User: The target is an ELYS-like domain-containing protein from Eurotiomycetidae, possibly just one domain: MASWEEFDAIFYFNKNFTYDGKVIEQILSNRRALDNRLFADRLLELLGVQAVTKLYPPISNSDLRTLIRHIVSSELDAHQKQSLIYYILKDCRAPSDVAAQFARRCHLPEKYRLFIEGLWNLDRLEFKRAIEYLSEPSIIPTFPDEILYALTLSHLPRHDDSLVMAYYLTVNPPLTSEKAQRAFMETLCRASITEAFYFTRKHHEALRQAYLTQLIEFVHRTDAGQMRSRRAMELIGLPFDDQEEQWFEDALLRGSAKTLHGAKDTVMARRLATGKVAGLSAELESLDGKKIDGLNWDLLKQSMKPPLNSADRGQSQ

The starting design is a 66-residue minibinder: SIFDDDDDGDFLASLVKLMIKTQGKEQVKEIIQTFFSDEQVESILKQLKKNGDDDYLEKLKEILKD

Predicted starting complex, target first:
């Protein structure tokens, strides 16, 4: 048995070490904040044991010894075991730097240390510091979708959309899960309606329709004001293909967005912008005569006559 | 309206820019003559000038010639 596999050698500084109750409470609170799953939990699942959340954080020296024994006796390779032990040593504050001393004794490759530092900071909700580690070029991305998803949790106090974008652009996570895609889609919508639109095109047709609908709903659920107006203008200017045109109108006239404020105004504005004004009569009859910068929808409805050609000008008010 | 009205003329100017980008001159002319008042057209021209959209301002002026 190598010396790094022996508990008393790992914890040479305090063989009776136990987690402080305040540290335990913080770890449990952070687990709840990260959708009930720490990155430590994801790592410990590699041990193949049931209910890893009962294993970490250990609440006594005996429980800590049991955790270390599970790691050491597992089928993981030596670097994986050392990485898990490094994580646990990061929880130890005194003497300072015990995790770094362990990594030096084991000759743990720097990429493993940087990765674990990143995950440990994620589990402490220190997202900026975590991304500084996890964006290092020497790291082969592990859990990239899960890391991106954690960054998107907008209810967390140190949440920052710019960190989501930085990680996405630097690491290029594959985004294979619908959960991660929807969360990232919402981040993109806040940053740029146009970027969110092109992200929808990266997916299979059923998901494209769902994400385009999500984009349309996001615009219409924006709080009233200039931001909503700018997002709506950007939306109606997007270069839809024929299928996306149909999905756009279906969502706003017949689908999930039909009851949202301004749904019909958005359709009308898009049709004017693209010259698709002929054949609108049946749907226009349901408009309430709202105004957009002095434009009277009732007057507009009366002026729309098929076919659109040298039709009479709207010369009077 | 989803296009909230604090931006006097800015919506209509933006809409006309989109029309010019997506449609031919004759079609844009027909839509403007059919659906926009002279007062709205004047407001659009003022807003394009205010925004520094000189290319679109010239294109719109050419479209509106008889």
């Amino acid at each position: 048995m190598a010396s790094w596999e022996e508990f008393d050698a790992i914890f040479y500084f305090n063989k009776n070490f136990t987690y402080d109750g305040k540290v335990i409470e913080q770890i449990l609170s952070n687990r709840r904040a990260l959708d009930n799953r720490l990155f430590a939990d994801r790592l410990l699942e590699l041990l193949g044991v049931q209910a890893v959340t009962k294993l970490y954080p250990p609440i006594s020296n005996s429980d800590l010894r049991t955790l270390i024994r599970h790691i050491v006796s597992s089928e993981l390779d030596a670097h994986q075991k050392q990485s898990l032990i490094y994580y646990i040593l990061k929880d130890c504050r005194a003497p300072s730097d015990v995790a770094a001393q362990f990594a030096r004794r084991c000759h743990l490759p720097e990429k493993y240390r940087l990765f674990i530092e990143g995950l440990w900071n994620l589990d402490r909700l220190e997202f900026k510091r975590a991304i500084e580690y996890l964006s290092e070029p020497s790291i082969i991305p592990t859990f990239p979708d899960e890391i991106l998803y954690a960054l998107t949790l907008s209810h967390l106090p140190r949440h920052d959309d710019s960190l989501v974008m930085a990680y996405y652009l630097t690491v290029n996570p594959p985004l294979t899960s619908e959960k991660a895609q929807r969360a990232f889609m919402e981040t993109l919508c806040r940053a740029s309606i146009t970027e969110a639109f092109y992200f929808t095109r990266k997916h299979h047709e059923a998901l494209r329709q769902a994400y385009l609908t999500q984009l349309i709903e996001f615009v219409h659920r924006t709080d009233a004001g200039q931001m909503r107006s700018r997002r709506a203008m950007e939306l109606i200017g997007l270069p839809f293909d024929d299928q996306e045109e149909q999905w756009f109108e279906d969502a706003l006239l017949r689908g999930s967005a039909k009851t949202l404020h301004g749904a019909k105004d958005t359709v009308m504005a898009r049709r004017l912008a693209t010259g698709k004004v002929a054949g609108l009569s049946a749907e226009l009859e349901s408009l309430d005569g709202k105004k957009i910068d002095g434009l009277n929808w009732d007057l507009l409805k009366q002026s729309m006559k098929p076919p659109l050609n040298s039709a009479d000008r709207g010369q009077s008010q | 309206s989803i296009f909230d009205d604090d931006d006097d003329g800015d919506f209509l100017a933006s809409l006309v820019k989109l029309m010019i980008k997506t449609q031919g001159k004759e079609q844009v002319k027909e839509i403007i003559q059919t659906f926009f008042s002279d007062e709205q057209v004047e407001s659009i021209l003022k807003q394009l000038k205010k925004n520094g959209d000189d290319d679109y301002l010239e294109k719109l002026k050419e479209i509106l010639k008889d």

How does it sit?

Model: All structures and binding outcomes here are computed, not measured. Residues numbered above 200 are the target's; the rest are the binder's. In the opening loop, Ile2 and Phe3 lie against Ala232 and its neighbors. The first helix runs across Met233, Ile236, Leu272 and Ala273, while Phe35 in the second helix reaches Leu300.

User: Leu18, in the first helix, touches Ile236, Gly237 and Ala273. Is Leu18→Gln a predicted gain, loss or neutral?

Model: A loss, with no reliable placement of the binder. A polar amide probably suits this nonpolar patch poorly. The starting design remains the current lead.

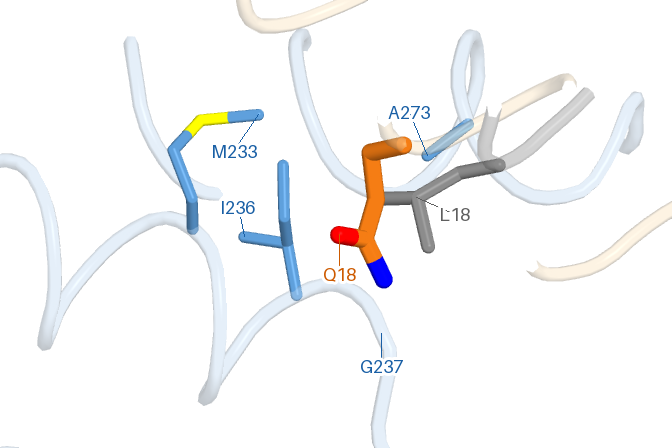
Leu18→Gln beside Met233, Ile236, Gly237 and Ala273, with the old side chain gray, the new orange and target residues blue. Dashes in these pictures mark polar contacts in a single prediction; the text follows the consensus of the predictions, so the two can differ.

User: Loop residue Gly24 has no steady target contact. Which way does Gly24→Ser move binding?

Model: Upward, in the prediction, making this mutant the current lead. Ser24 makes no steady contact either, but Leu12 now meets Leu295. Serine may act indirectly by stiffening the loop.

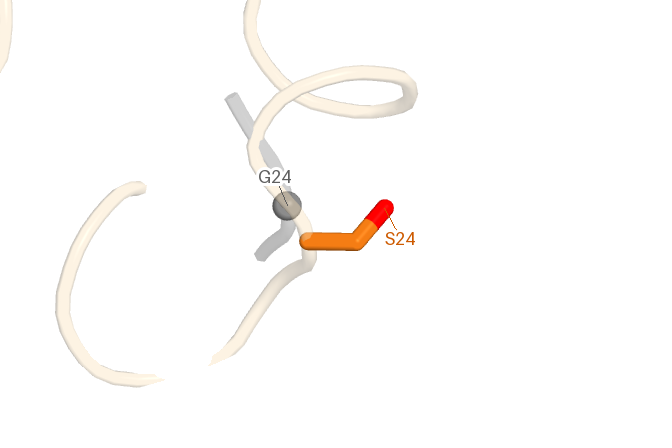
Gly24→Ser, with no target residue close enough to draw.

User: Do Phe3→Trp, Asp8→Gln, Leu15→Tyr and Phe35→Tyr together loosen the grip? Phe3 sits among Ala232, Met233 and Ile236, Leu15 against Leu272 and Ala273, and Phe35 against Val277, Leu280 and Leu300. Asp8 is free.

Model: Yes, the predicted grip loosens greatly, and no dependable pose emerges. Larger or more polar side chains may fit these hydrophobic sites badly, but no mutation is isolated.

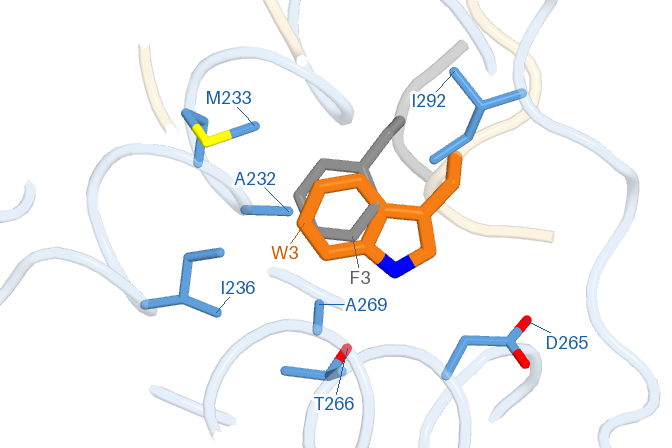
Phe3→Trp among target residues including Ala232, Met233, Ile236 and Ala269.

User: Thr22, ending the first helix, hydrogen-bonds to Ala273's backbone. How would you label Thr22→Asn?

Model: A predicted gain, and the new current lead. Asn22 only grazes Ala273, so that bond seems dispensable, but the contacts don't explain the improvement.

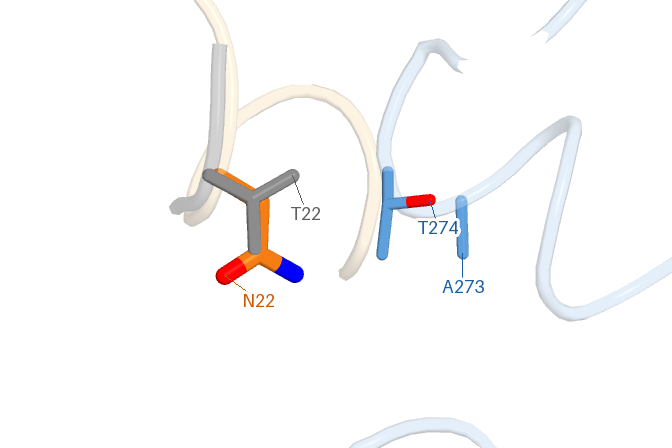
Thr22→Asn near Ala273 and Thr274.

User: Leu18 still rests on Ile236, Gly237 and Ala273. What direction does Leu18→Glu take?

Model: Predicted binding falls sharply. Glu18 merely brushes the patch, and Phe3 loses Ile236. As with glutamine, hydrophobic packing is likely sacrificed, and burying a charge would add to the cost.

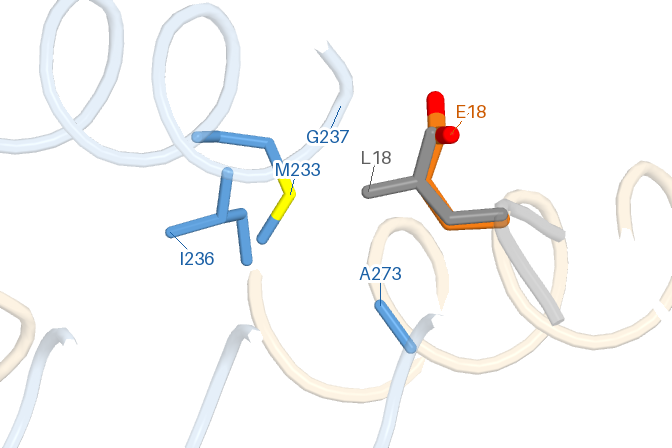
Leu18→Glu beside Met233, Ile236, Gly237 and Ala273.

User: Ser1 hydrogen-bonds to Asp265 and Asp293, Asp5 skims Ser229, Leu12 touches Gly294 and Leu295, and Gln23 bonds to the backbone of Leu272 and Ala273. Does the grip weaken with Ser1→Asn, Asp5→Leu, Leu12→Phe and Gln23→Arg?

Model: Yes, severely in the prediction, leaving the binder's position uncertain. Disrupted hydrogen bonds could contribute, though the blame cannot be divided.

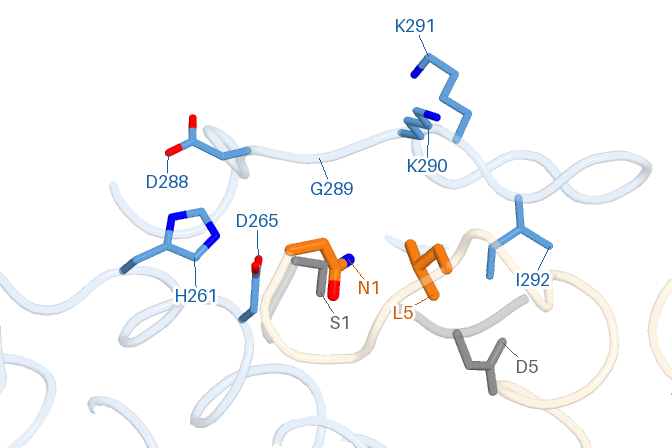
Ser1→Asn and Asp5→Leu, with target residues including His261, Asp265 and Ile292.

User: Gain or loss for Phe3→Leu, Phe11→Leu, Leu12→Ala and Gln40→Glu? Phe3 occupies its site by Ile236, Phe11 touches Met233, Ile292 and Leu295, Leu12 also meets Leu295, and Gln40 grazes it.

Model: A large predicted loss. The binder shifts, Leu3 has no steady contact, Leu11 keeps only Met233, Ala12 skims Asp293 and Glu40 meets Gly294. Shrinking several hydrophobic side chains together probably removes too much support.

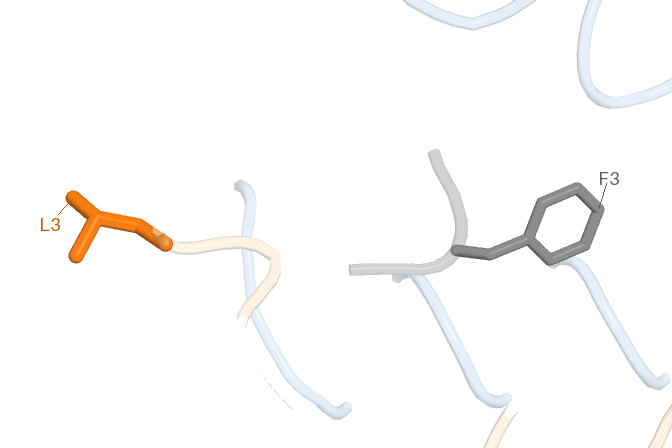
Phe3→Leu, with the old binder laid onto the new pose and no target residue close enough to draw.

User: Where does binding go with Leu18→Lys, Gln23→Glu, Phe35→Tyr and Glu58→Ala? Leu18 and Gln23 both engage Ala273, Phe35 touches Leu272, Val277 and Leu300, and Glu58 has no steady partner.

Model: Steeply downward in the model, with no trustworthy pose. Lys18 is a suspect, given the other polar replacements there, and glutamate lacks Gln23's ability to donate hydrogen bonds. Neither is isolated here.

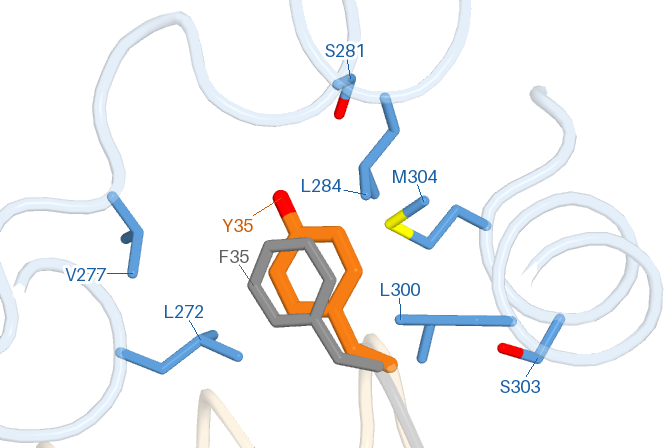
Phe35→Tyr laid onto the earlier design's pose, near Leu272, Val277, Leu300 and Met304.

User: Ile2 touches His220, Arg228 and Ala232, Ile31 touches Val277, and Asp6 and Asp10 are free. Is grip lost with Ile2→Val, Asp6→Phe, Asp10→Glu and Ile31→Leu?

Model: No, it is predicted to tighten, and this mutant becomes the current lead. Val2 keeps those partners, Phe6 covers Ser229, Arg230 and Met233, Glu10 brushes Asp293, and Leu31 adds Leu272. Asp5 also bonds to Gly225's backbone. The extra hydrophobic coverage plausibly helps, but credit belongs to the set.

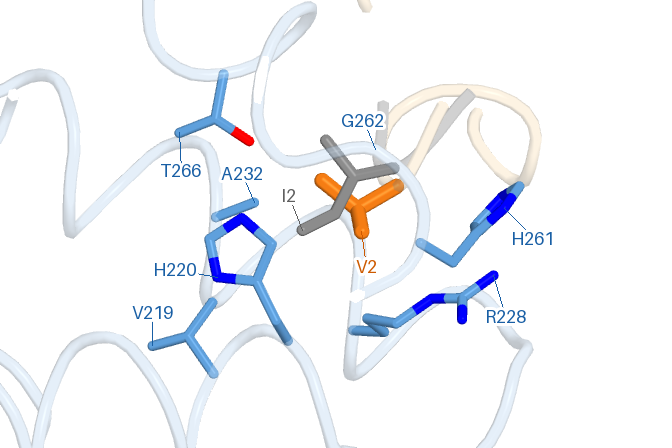
Ile2→Val among target residues including His220, Arg228, Ala232 and His261.

User: How do you label Ser1→Leu, Asp5→Glu, Phe6→Tyr and Met19→Phe? Ser1 bonds to His261 through its backbone, Asp5 forms a salt bridge with Arg228, Phe6 covers Met233, and Met19 touches Leu272 and Ala273.

Model: A heavy predicted loss, without a credible pose. Every replacement is larger, so crowding is possible, but the culprit is unknown.

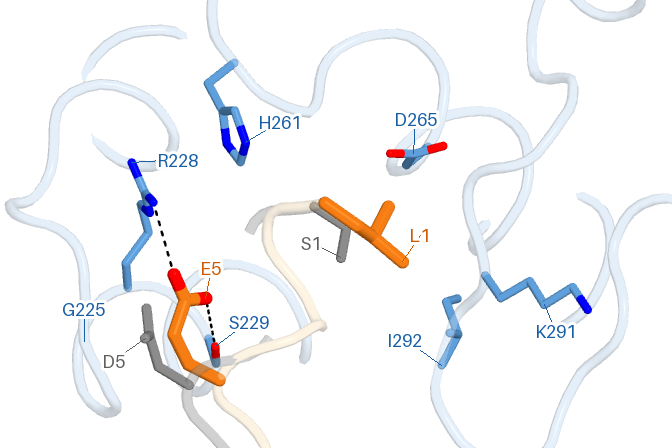
Ser1→Leu and Asp5→Glu near Gly225, Arg228, His261 and Asp265.

User: Leu15, midway along the first helix, lies against Leu272 and Ala273. Which direction for Leu15→Ala?

Model: Downward, by prediction. Ala15 only grazes Met233, and Leu31 loses Leu272. A methyl group seems too short to complete this hydrophobic cluster.

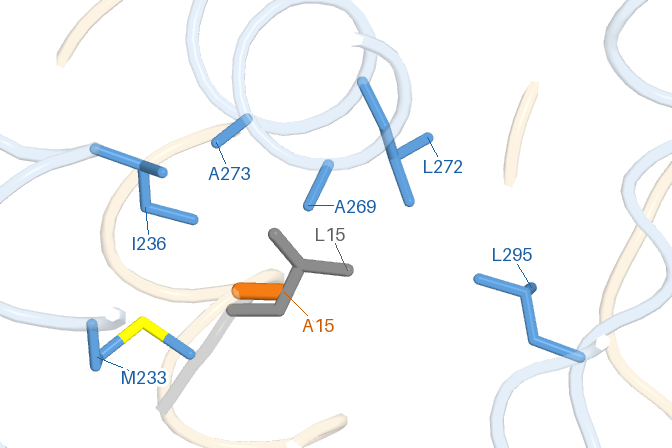
Leu15→Ala near Met233, Leu272, Ala273 and Leu295.

User: Would Asp4→Gly, Leu12→Lys, Met19→Glu and Gln23→Leu loosen the hold? Asp4 skims Ser229, Leu12 touches Asp293 and Leu295, and Met19 and Gln23 engage Leu272 and Ala273.

Model: Yes, the modelled hold weakens. Gly4 changes little, and Lys12 trades Leu295 for a salt bridge with Asp293. Glu19 puts charge against nonpolar residues, while Leu23 loses the backbone hydrogen bonds. Those costs may outweigh the new bridge.

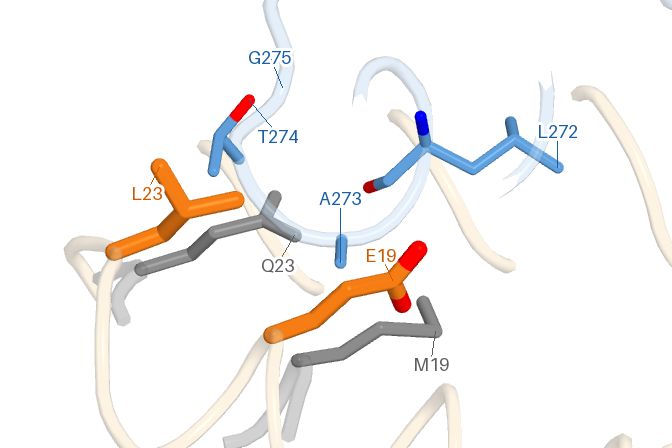
Gln23→Leu and Met19→Glu beside Leu272, Ala273, Thr274 and Gly275.

User: Gain, loss or neutral for Asp5→Asn, Asp7→Ser, Leu12→Ile and Gln27→Tyr? Asp5 pairs with Arg228, Asp7 bonds to Gln226, Leu12 touches Asp293 and Leu295, and Gln27 is free.

Model: A large predicted loss. Asn5 gives up the salt bridge, Ser7 loses Gln226, and Ile12 makes only glancing contact. Tyr27 bonds to Gly275's backbone, but Gln23 lets go of Leu272 and Ala273. The lost polar links probably matter collectively.

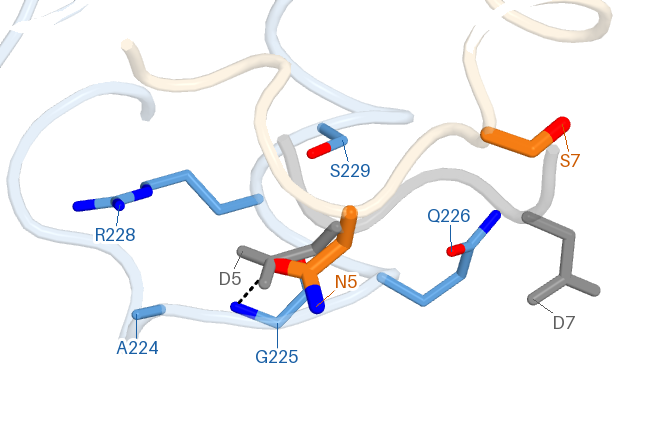
Asp5→Asn and Asp7→Ser near Gly225, Gln226, Arg228 and Ser229.

User: Phe6 and Ser14 touch Met233, Lys25 is free, and Phe35 meets Leu299, Leu300 and Ser303. How does binding move with Phe6→Asn, Ser14→Asp, Lys25→Tyr and Phe35→Tyr?

Model: Far downward, as computed. Asn6 bonds to Ser229 but abandons Met233, which Asp14 now touches, and Tyr25 stays free. Tyr35 bonds to Ser303's backbone but leaves Leu300, and Gln23 loses its backbone bonds. The new hydrogen bonds seem poor compensation.

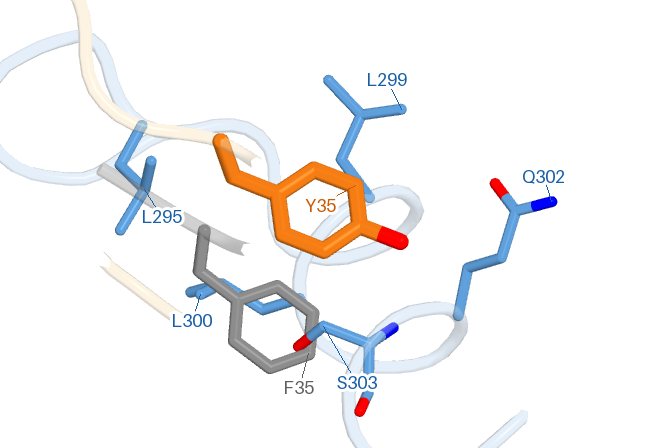
Phe35→Tyr near Leu295, Leu299, Leu300 and Ser303.

User: Which design is best overall?

Model: The one carrying Ile2→Val, Asp6→Phe, Asp10→Glu, Thr22→Asn, Gly24→Ser and Ile31→Leu. It is predicted to bind far better than the start, with a confidently modelled interface: SVFDDFDDGEFLASLVKLMIKNQSKEQVKELIQTFFSDEQVESILKQLKKNGDDDYLEKLKEILKD

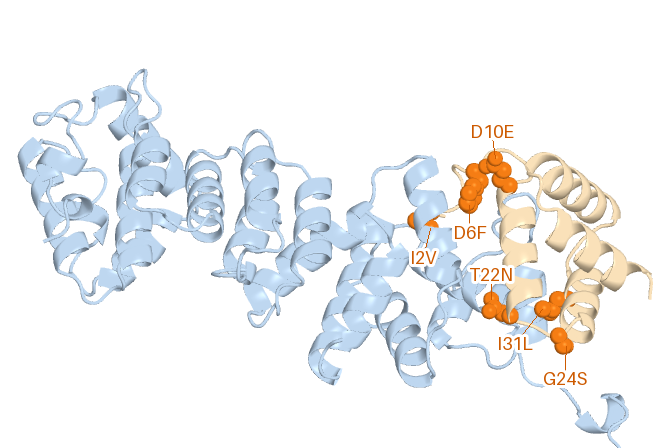
The final complex, target pale blue and binder pale orange, with side chains that differ from the start as orange spheres.

User: What does this target want from a binder?

Model: The predictions favor hydrophobic coverage of Met233, Ile236, Leu272 and Ala273. Single mutations support this best at Leu18, where polar replacements lose, and Leu15, where alanine loses.

Less certainly, since the evidence comes from combined mutations, they favor phenylalanine at binder positions 3, 6, 11 and 35, and aliphatic side chains at 2, 12, 19 and 31. Around that core, they favor Asp5 by Arg228, Asp7 by Gln226, and Gln23 donating hydrogen bonds to the target's backbone. Asn22 and Ser24 help despite little direct contact.

They disfavor putting charge on the nonpolar patch, shrinking the core side chains, or trading packing for isolated polar bonds.